Substitutions in a minibinder against a Pontibacillus acetyltransferase

The starting design is a helical minibinder of 77 residues that lays its third helix across a GCN5 family acetyltransferase from Pontibacillus. All structures and binding effects described here are computed, not measured.

Target sequence: MIERLQNNLPDVAKEIIELQKRSYPIEARLLGVKKLPPMADTAEQIENTNEMFFGYREENRLLGVIGCEELREVNVLARLAVHPDYLQQGIASRLLEHLLEEVPLPLEVMTGRSNTPAIELYEKYGFHYEGDSVMTEEGIELVRLVKT

Starting binder sequence: MSVSEIARRVLADPESAEEGFDYLMSQEEFYESLRRQGKPFDEERFRELAIVLLRVAYWSSNEKIRQKALKLAREVR

Here is the predicted structure of the unmutated complex.
């Protein structure tokens, strides 16, 4: 089920990295790029981040992860990754619902405009577009959504 | 140049925007110093700088800038 992950533990950090290696290529393809910055994450970076992680597990396998970081009363949804073989089973929704119970508002997220599944999910949970989009060097139009 | 314009440039053209990012980091340090001393400061701008720091940490494809942002995000609390 859903639990707070102890990402400071090397085995947990490795699980997160292995899940990201499976999930982010799908997102990169949706966005029309070869790589996304979190694809370069290391287990050491996950062990040492101040990001808070929640994971969805079935039969002791990590199938989804959501991460949030707070800085100076600003809350940022930093990642949401689901194992590609388990998409369309409500895992992302359950992770987002859990995060919204655990962190204060406002909560913001950035994603690529062409990541329609993510944007629809965020809008379903009350996130709204805010501000201008930003074009990255690699050609991703990043949009910002905020729940207040 | 506004904080949001600098943030946009850092994400869109990181090689030309490294000095802009370093400027943002110096502003963050300045506001943190004022806060620690109990002196008045623009709290909305302080939070805006935190948002920019986290956006760069999670979305910059420039490894040098991304590592700077990640390190600072761990250190500033």
């Amino acid at each position: 089920m859903i639990e707070r992950l102890q990402n400071n533990l090397p085995d947990v950090a490795k699980e997160i990295i292995e899940l990201q290696k499976r999930s982010y290529p799908i997102e990169a393809r949706l966005l029309g790029v070869k790589k996304l910055p979190p694809m370069a994450d290391t287990a050491e970076q996950i062990e040492n981040t101040n990001e808070m992680f929640f994971g969805y597990r079935e039969e002791n396998r990590l199938l989804g992860v959501i991460g949030c970081e707070e800085l100076r009363e600003v809350n940022v949804l930093a990642r949401l990754a689901v194992h590609p073989d388990y998409l369309q089973q409500g895992i992302a929704s359950r992770l987002l619902e859990h995060l919204l119970e655990e962190v204060p508002l406002p909560l913001e997220v950035m994603t690529g405009r062409s990541n329609t599944p993510a944007i629809e999910l965020y809008e379903k949970y009350g996130f709204h577009y805010e501000g201008d989009s930003v074009m990255t060097e690699e050609g991703i139009e990043l949009v910002r959504l905020v729940k207040t | 140049m506004s904080v949001s314009e600098i943030a946009r440039r850092v994400l869109a053209d990181p090689e030309s925007a490294e000095e802009g990012f370093d400027y943002l980091m110096s502003q963050e340090e300045f506001y943190e110093s004022l806060r620690r001393q109990g002196k008045p400061f623009d709290e909305e701008r302080f939070r805006e700088l935190a948002i920019v720091l986290l956006r760069v940490a999670y979305w910059s494809s420039n490894e040098k800038i991304r590592q700077k942002a990640l390190k600072l995000a761990r250190e500033v609390r």

Helix 3 covers a largely nonpolar surface that includes target L71, V74, V76, M110 and L142. Helix 1 meets the target segment from V134 to E137, helix 2 faces target R72, and helix 4 adds polar contacts. Each mutant is made from the baseline, the best design so far, and compared with it.

There is reason to expect that L54R, in helix 3, weakens binding. The leucine rests against target E69, L71 and V76, and the mutant cannot be placed reliably. A charge may be hard to accommodate on this partly hydrophobic patch.

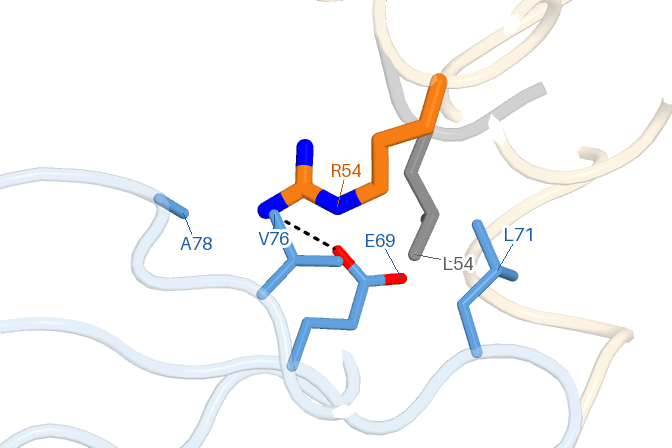
L54R beside target E69, L71 and V76, with the old side chain gray, the new one orange and target residues blue. Here and below, any dashes link polar atoms that lie close in one sampled model; a bond that most other predictions lack is treated as absent in the text.

Compared with the baseline, the binder carrying L11S shows a large predicted loss of affinity. In helix 1, L11 forms a backbone hydrogen bond with target E137. Serine could do likewise, yet no dependable binding arrangement emerges, suggesting that the leucine side chain helps position the backbone.

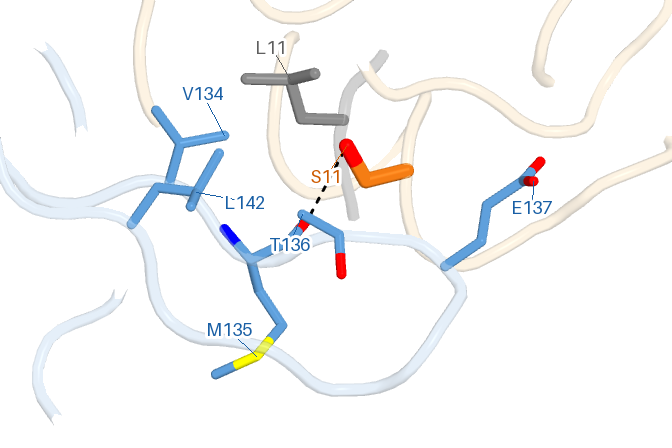
L11S with target V134, M135, T136 and E137.

R77Y makes predicted binding weaker. The binder's terminal arginine lies against target N50. With tyrosine the placement of the binder is uncertain, so contacts offer no clear explanation.

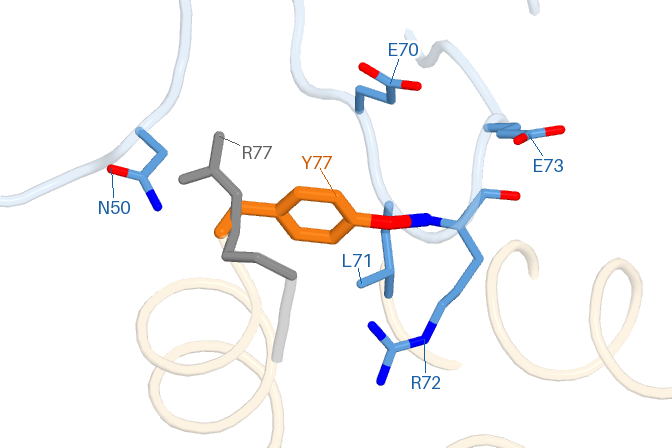
R77Y with target N50, E70, L71 and R72.

The substitution V76L is computed to stabilize binding and enters the baseline. In the binder's tail, valine touches target L71 and R72, whereas leucine touches only R72. The longer side chain may fit better there, though the contacts alone do not explain the gain.

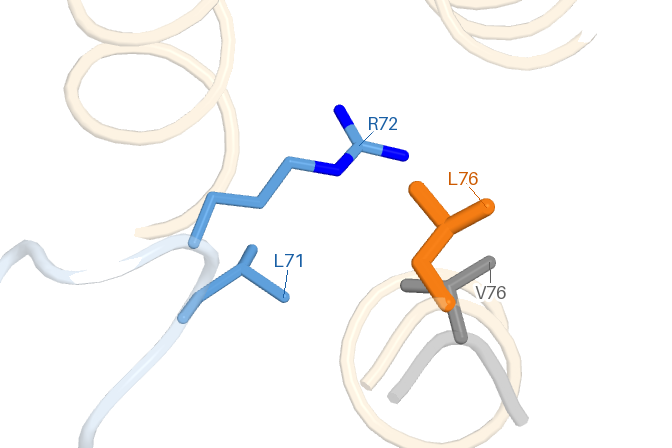
Binder V76L with target L71 and R72.

Under L54R, now in the V76L background, modelled binding is much worse. Replacing the leucine that meets target E69, L71 and V76 again leaves no convincing complex, so the altered tail does not rescue arginine.

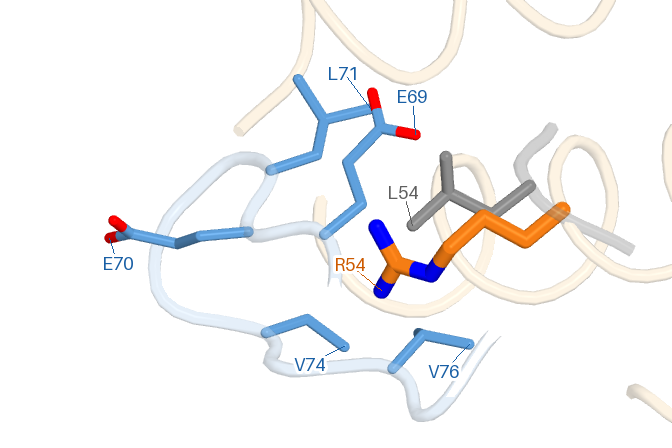
L54R laid onto the earlier design's pose, with target E69, L71, V74 and V76.

As for E28R, the binder is predicted to bind far worse. E28 in helix 2 forms a salt bridge with target R72. Reversing the charge probably turns attraction into repulsion, and the mutant has no well-defined position on the target.

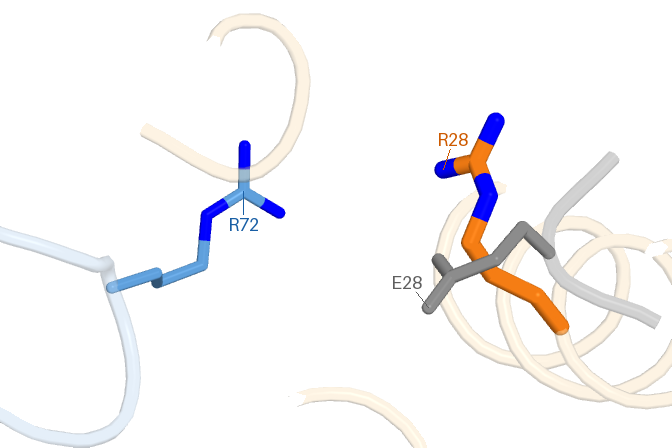
E28R with target R72.

Q67E can be expected to weaken binding. In helix 4, glutamine hydrogen-bonds to target Q45, while glutamate makes no lasting contact, perhaps because it cannot donate a hydrogen bond. Binder R74 also loses its backbone hydrogen bond to target N50.

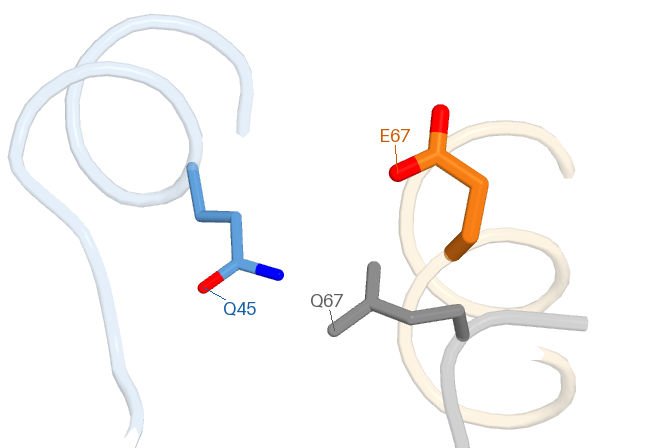
Q67E with target Q45.

Relative to the baseline, the R35Y mutant shows a steep drop in computed affinity. R35 in helix 2 sits near the like charge of target R72, but replacing it with tyrosine leaves the complex poorly defined. The contacts do not reveal why.

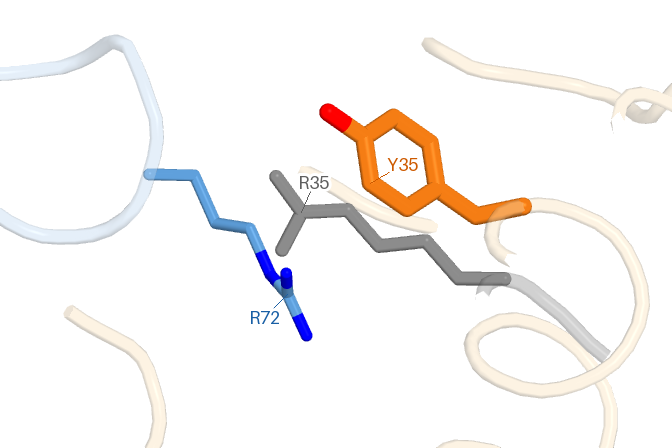
R35Y with target R72.

R55F strengthens predicted binding and is carried forward. This helix 3 arginine touches target M110 but lies near the positive target R144. Phenylalanine contacts target V76, V109, M110 and R144, plausibly trading repulsion for hydrophobic packing. Binder W59 also gains a hydrogen bond to the backbone of target M110.

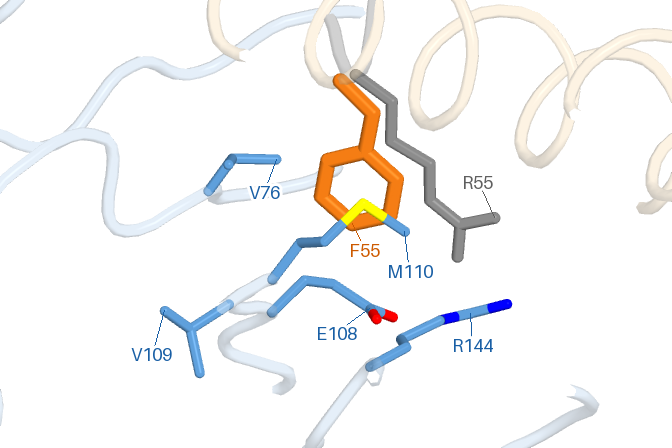
R55F with target V76, V109, M110 and R144.

For R47H, the computed effect on binding is destabilizing. Histidine keeps this helix 3 position against target V74 and adds a hydrogen bond to target E108, but binder A50 loses contact with target R72. The new bond may not repay the lost packing.

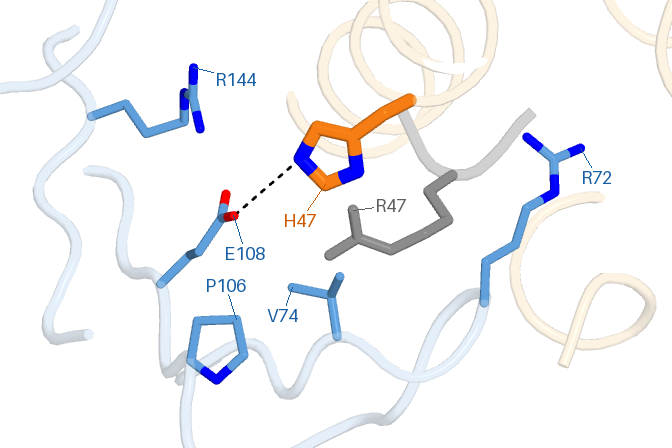
R47H with target R72, V74 and E108.

With A50L, modelled binding is better, and the mutant becomes the baseline. Alanine touches target L71 and R72; leucine also reaches target V74, probably filling space beside helix 3. Binder R47 gains a salt bridge with target E108, although binder F46 no longer meets target R72.

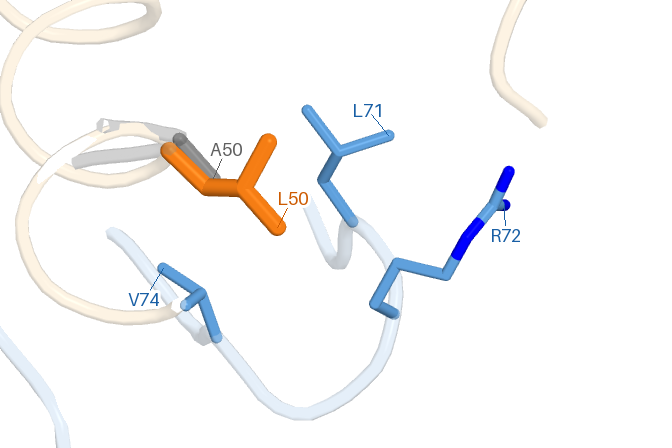
A50L with target L71, R72 and V74.

As for L50R, the binder ends up with far weaker predicted binding. Arginine still touches target L71 and R72, but it gives up target V74 and brings positive charge close to R72. Both changes probably contribute.

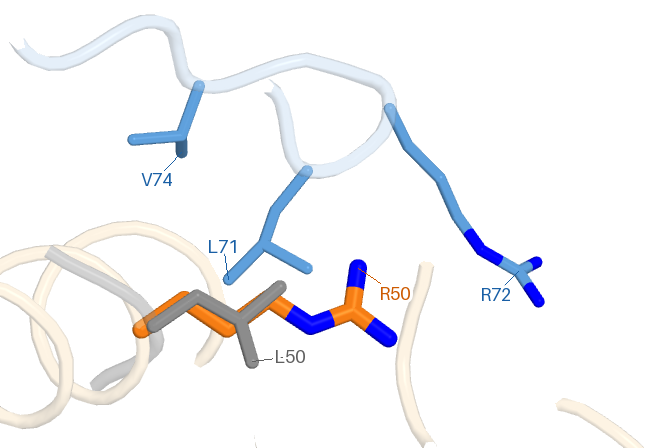
L50R with target L71, R72 and V74.

There is reason to expect much weaker binding from A12I. In helix 1, alanine only grazes target V134 through E137, whereas isoleucine presses against target V134 and M135. Its branching close to the backbone may crowd this spot, though the contacts do not establish that.

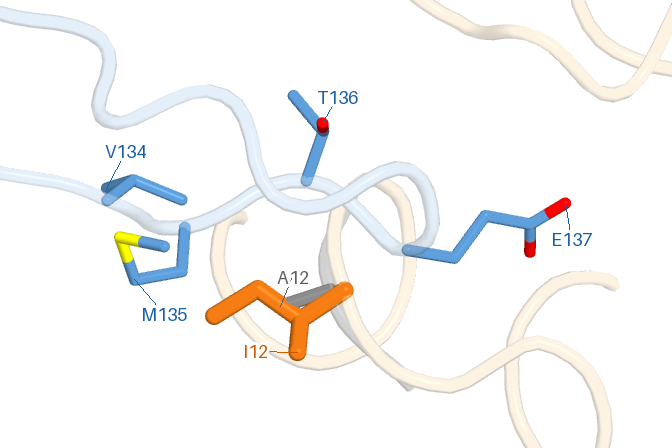
A12I with target V134, M135, T136 and E137.

Against the baseline, the binder carrying E48D, Y58V and W59Y shows a large loss of predicted affinity. Beforehand, E48 pairs with target R144, Y58 hydrogen-bonds to target E51 and E69, and W59 nestles among target L31, M110, T111 and L142. Shrinking these helix 3 side chains together leaves no reliable complex, and the loss cannot be assigned to any one.

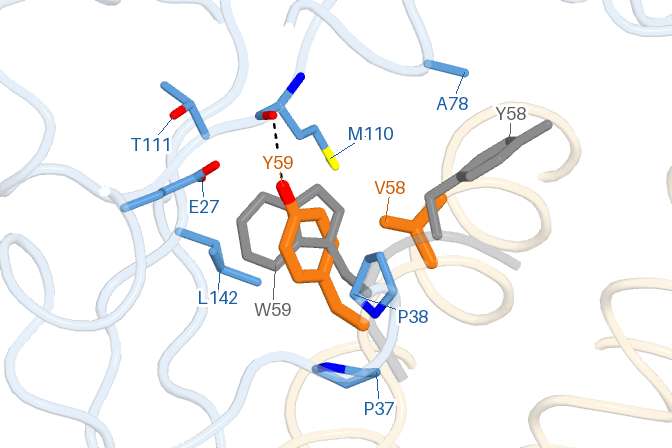
W59Y and Y58V with target A78, M110, T111 and L142.

Together, R35K, S61Y and R66I make computed binding weaker. K35 keeps a positive charge near target R72 but loses arginine's packing there. In the binder's loop, Y61 exchanges serine's hydrogen bond to target E138 for one to the backbone of target K35, with added packing nearby. In helix 4, I66 forfeits contact with target P37 and a salt bridge with target D41. The losses may outweigh the gains, but no substitution is tested alone.

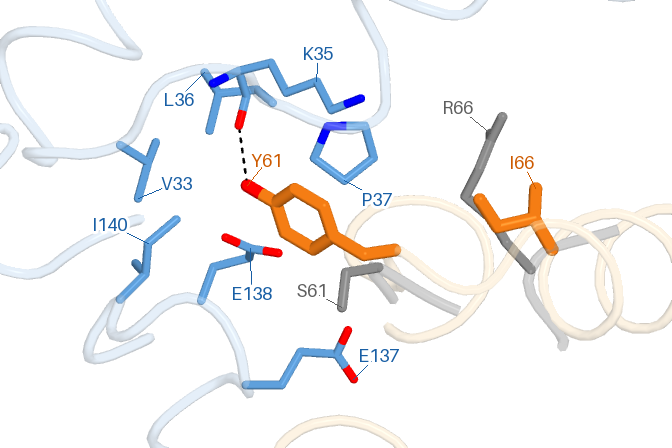
S61Y and R66I with target K35, L36, P37 and E138.

The change L54I is predicted to stabilize binding and is retained. Isoleucine meets target E69, L71 and V76 just as leucine does. Binder Y58 gains packing against target E69 and binder R66 a hydrogen bond to the backbone of target P37, suggesting a subtly better seating.

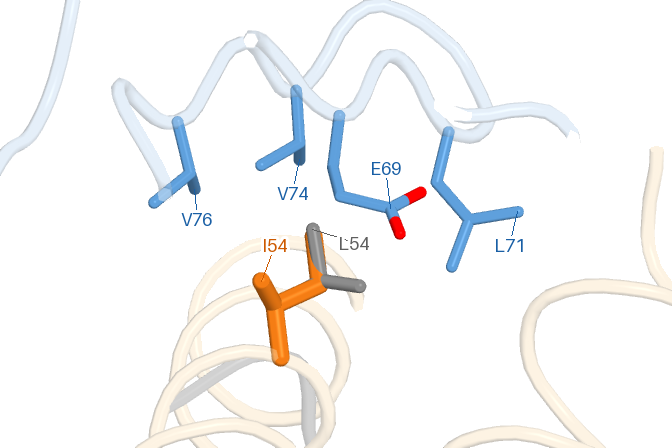
L54I with target E69, L71, V74 and V76.

Under R35E, predicted binding is far worse, even though a salt bridge with target R72 replaces the like-charge pairing. Binder E48 loses its salt bridge with target R144, and binder L50 and Y58 lose packing against target R72 and E69, respectively. The new pair may pull the interface out of alignment.

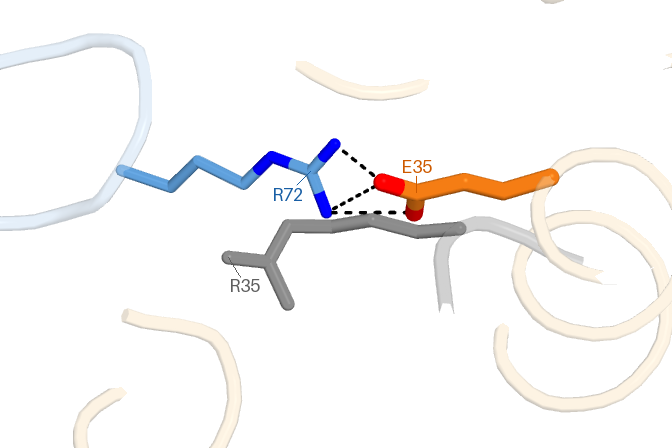
R35E with target R72.

As for A12Y, I54R and A57G combined, the binder is expected to bind better, and all three are kept. Y12 lies against target M135 and T136, which alanine only brushes. R54 keeps target L71 but leaves target E69 and V76 for V74, M110 and a salt bridge with E108, despite nearby target R144. Binder position 57 makes no lasting contact before or after. Binder A7, I51 and F55 gain packing, while binder R47 and E48 lose their salt bridges. Since arginine at 54 fares poorly alone in earlier backgrounds, its companions may allow a different fit, but none can be credited separately.

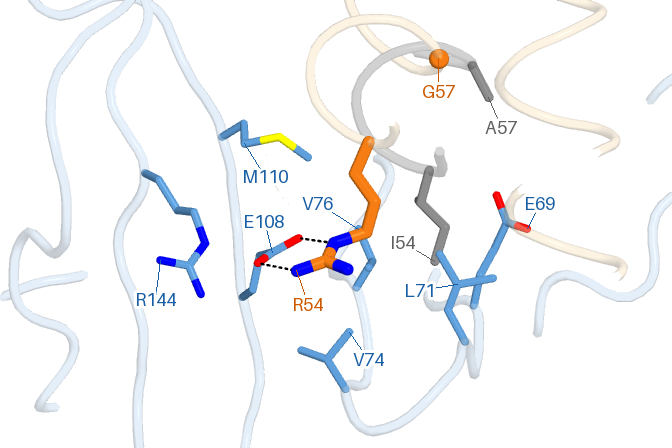
I54R and A57G with target L71, V74, E108, M110 and R144.

This mutant is the best overall, with a confidently modelled interface and far better predicted binding than the start. It carries A12Y, A50L, L54R, R55F, A57G and V76L.

Final binder sequence: MSVSEIARRVLYDPESAEEGFDYLMSQEEFYESLRRQGKPFDEERFRELLIVLRFVGYWSSNEKIRQKALKLARELR

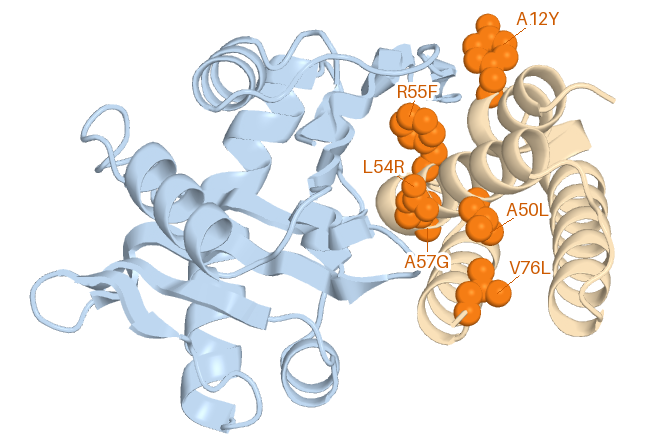
The final complex, with the target pale blue, the binder pale orange and side chains that differ from the start as orange spheres.

The predictions favor an interface built on aromatic residues in helix 3: F55 and W59 over target M110 and L142, and Y58 hydrogen-bonded to target E69. Leucine is preferred at binder positions 11, 50 and 76, although L50 has no steady target contact in the final model. Position 54 suits isoleucine, or arginine paired with target E108 when Y12 and G57 accompany it. Near target R72, the favored designs keep binder E28, the salt-bridging E32 and, despite its charge, R35.

The predictions argue against arginine at binder positions 28, 50 and 55, serine at 11, isoleucine at 12, tyrosine or glutamate at 35, and shrinking 48, 58 and 59 together. They also caution against gaining a hydrogen bond or salt bridge where it comes with a net loss of packing elsewhere.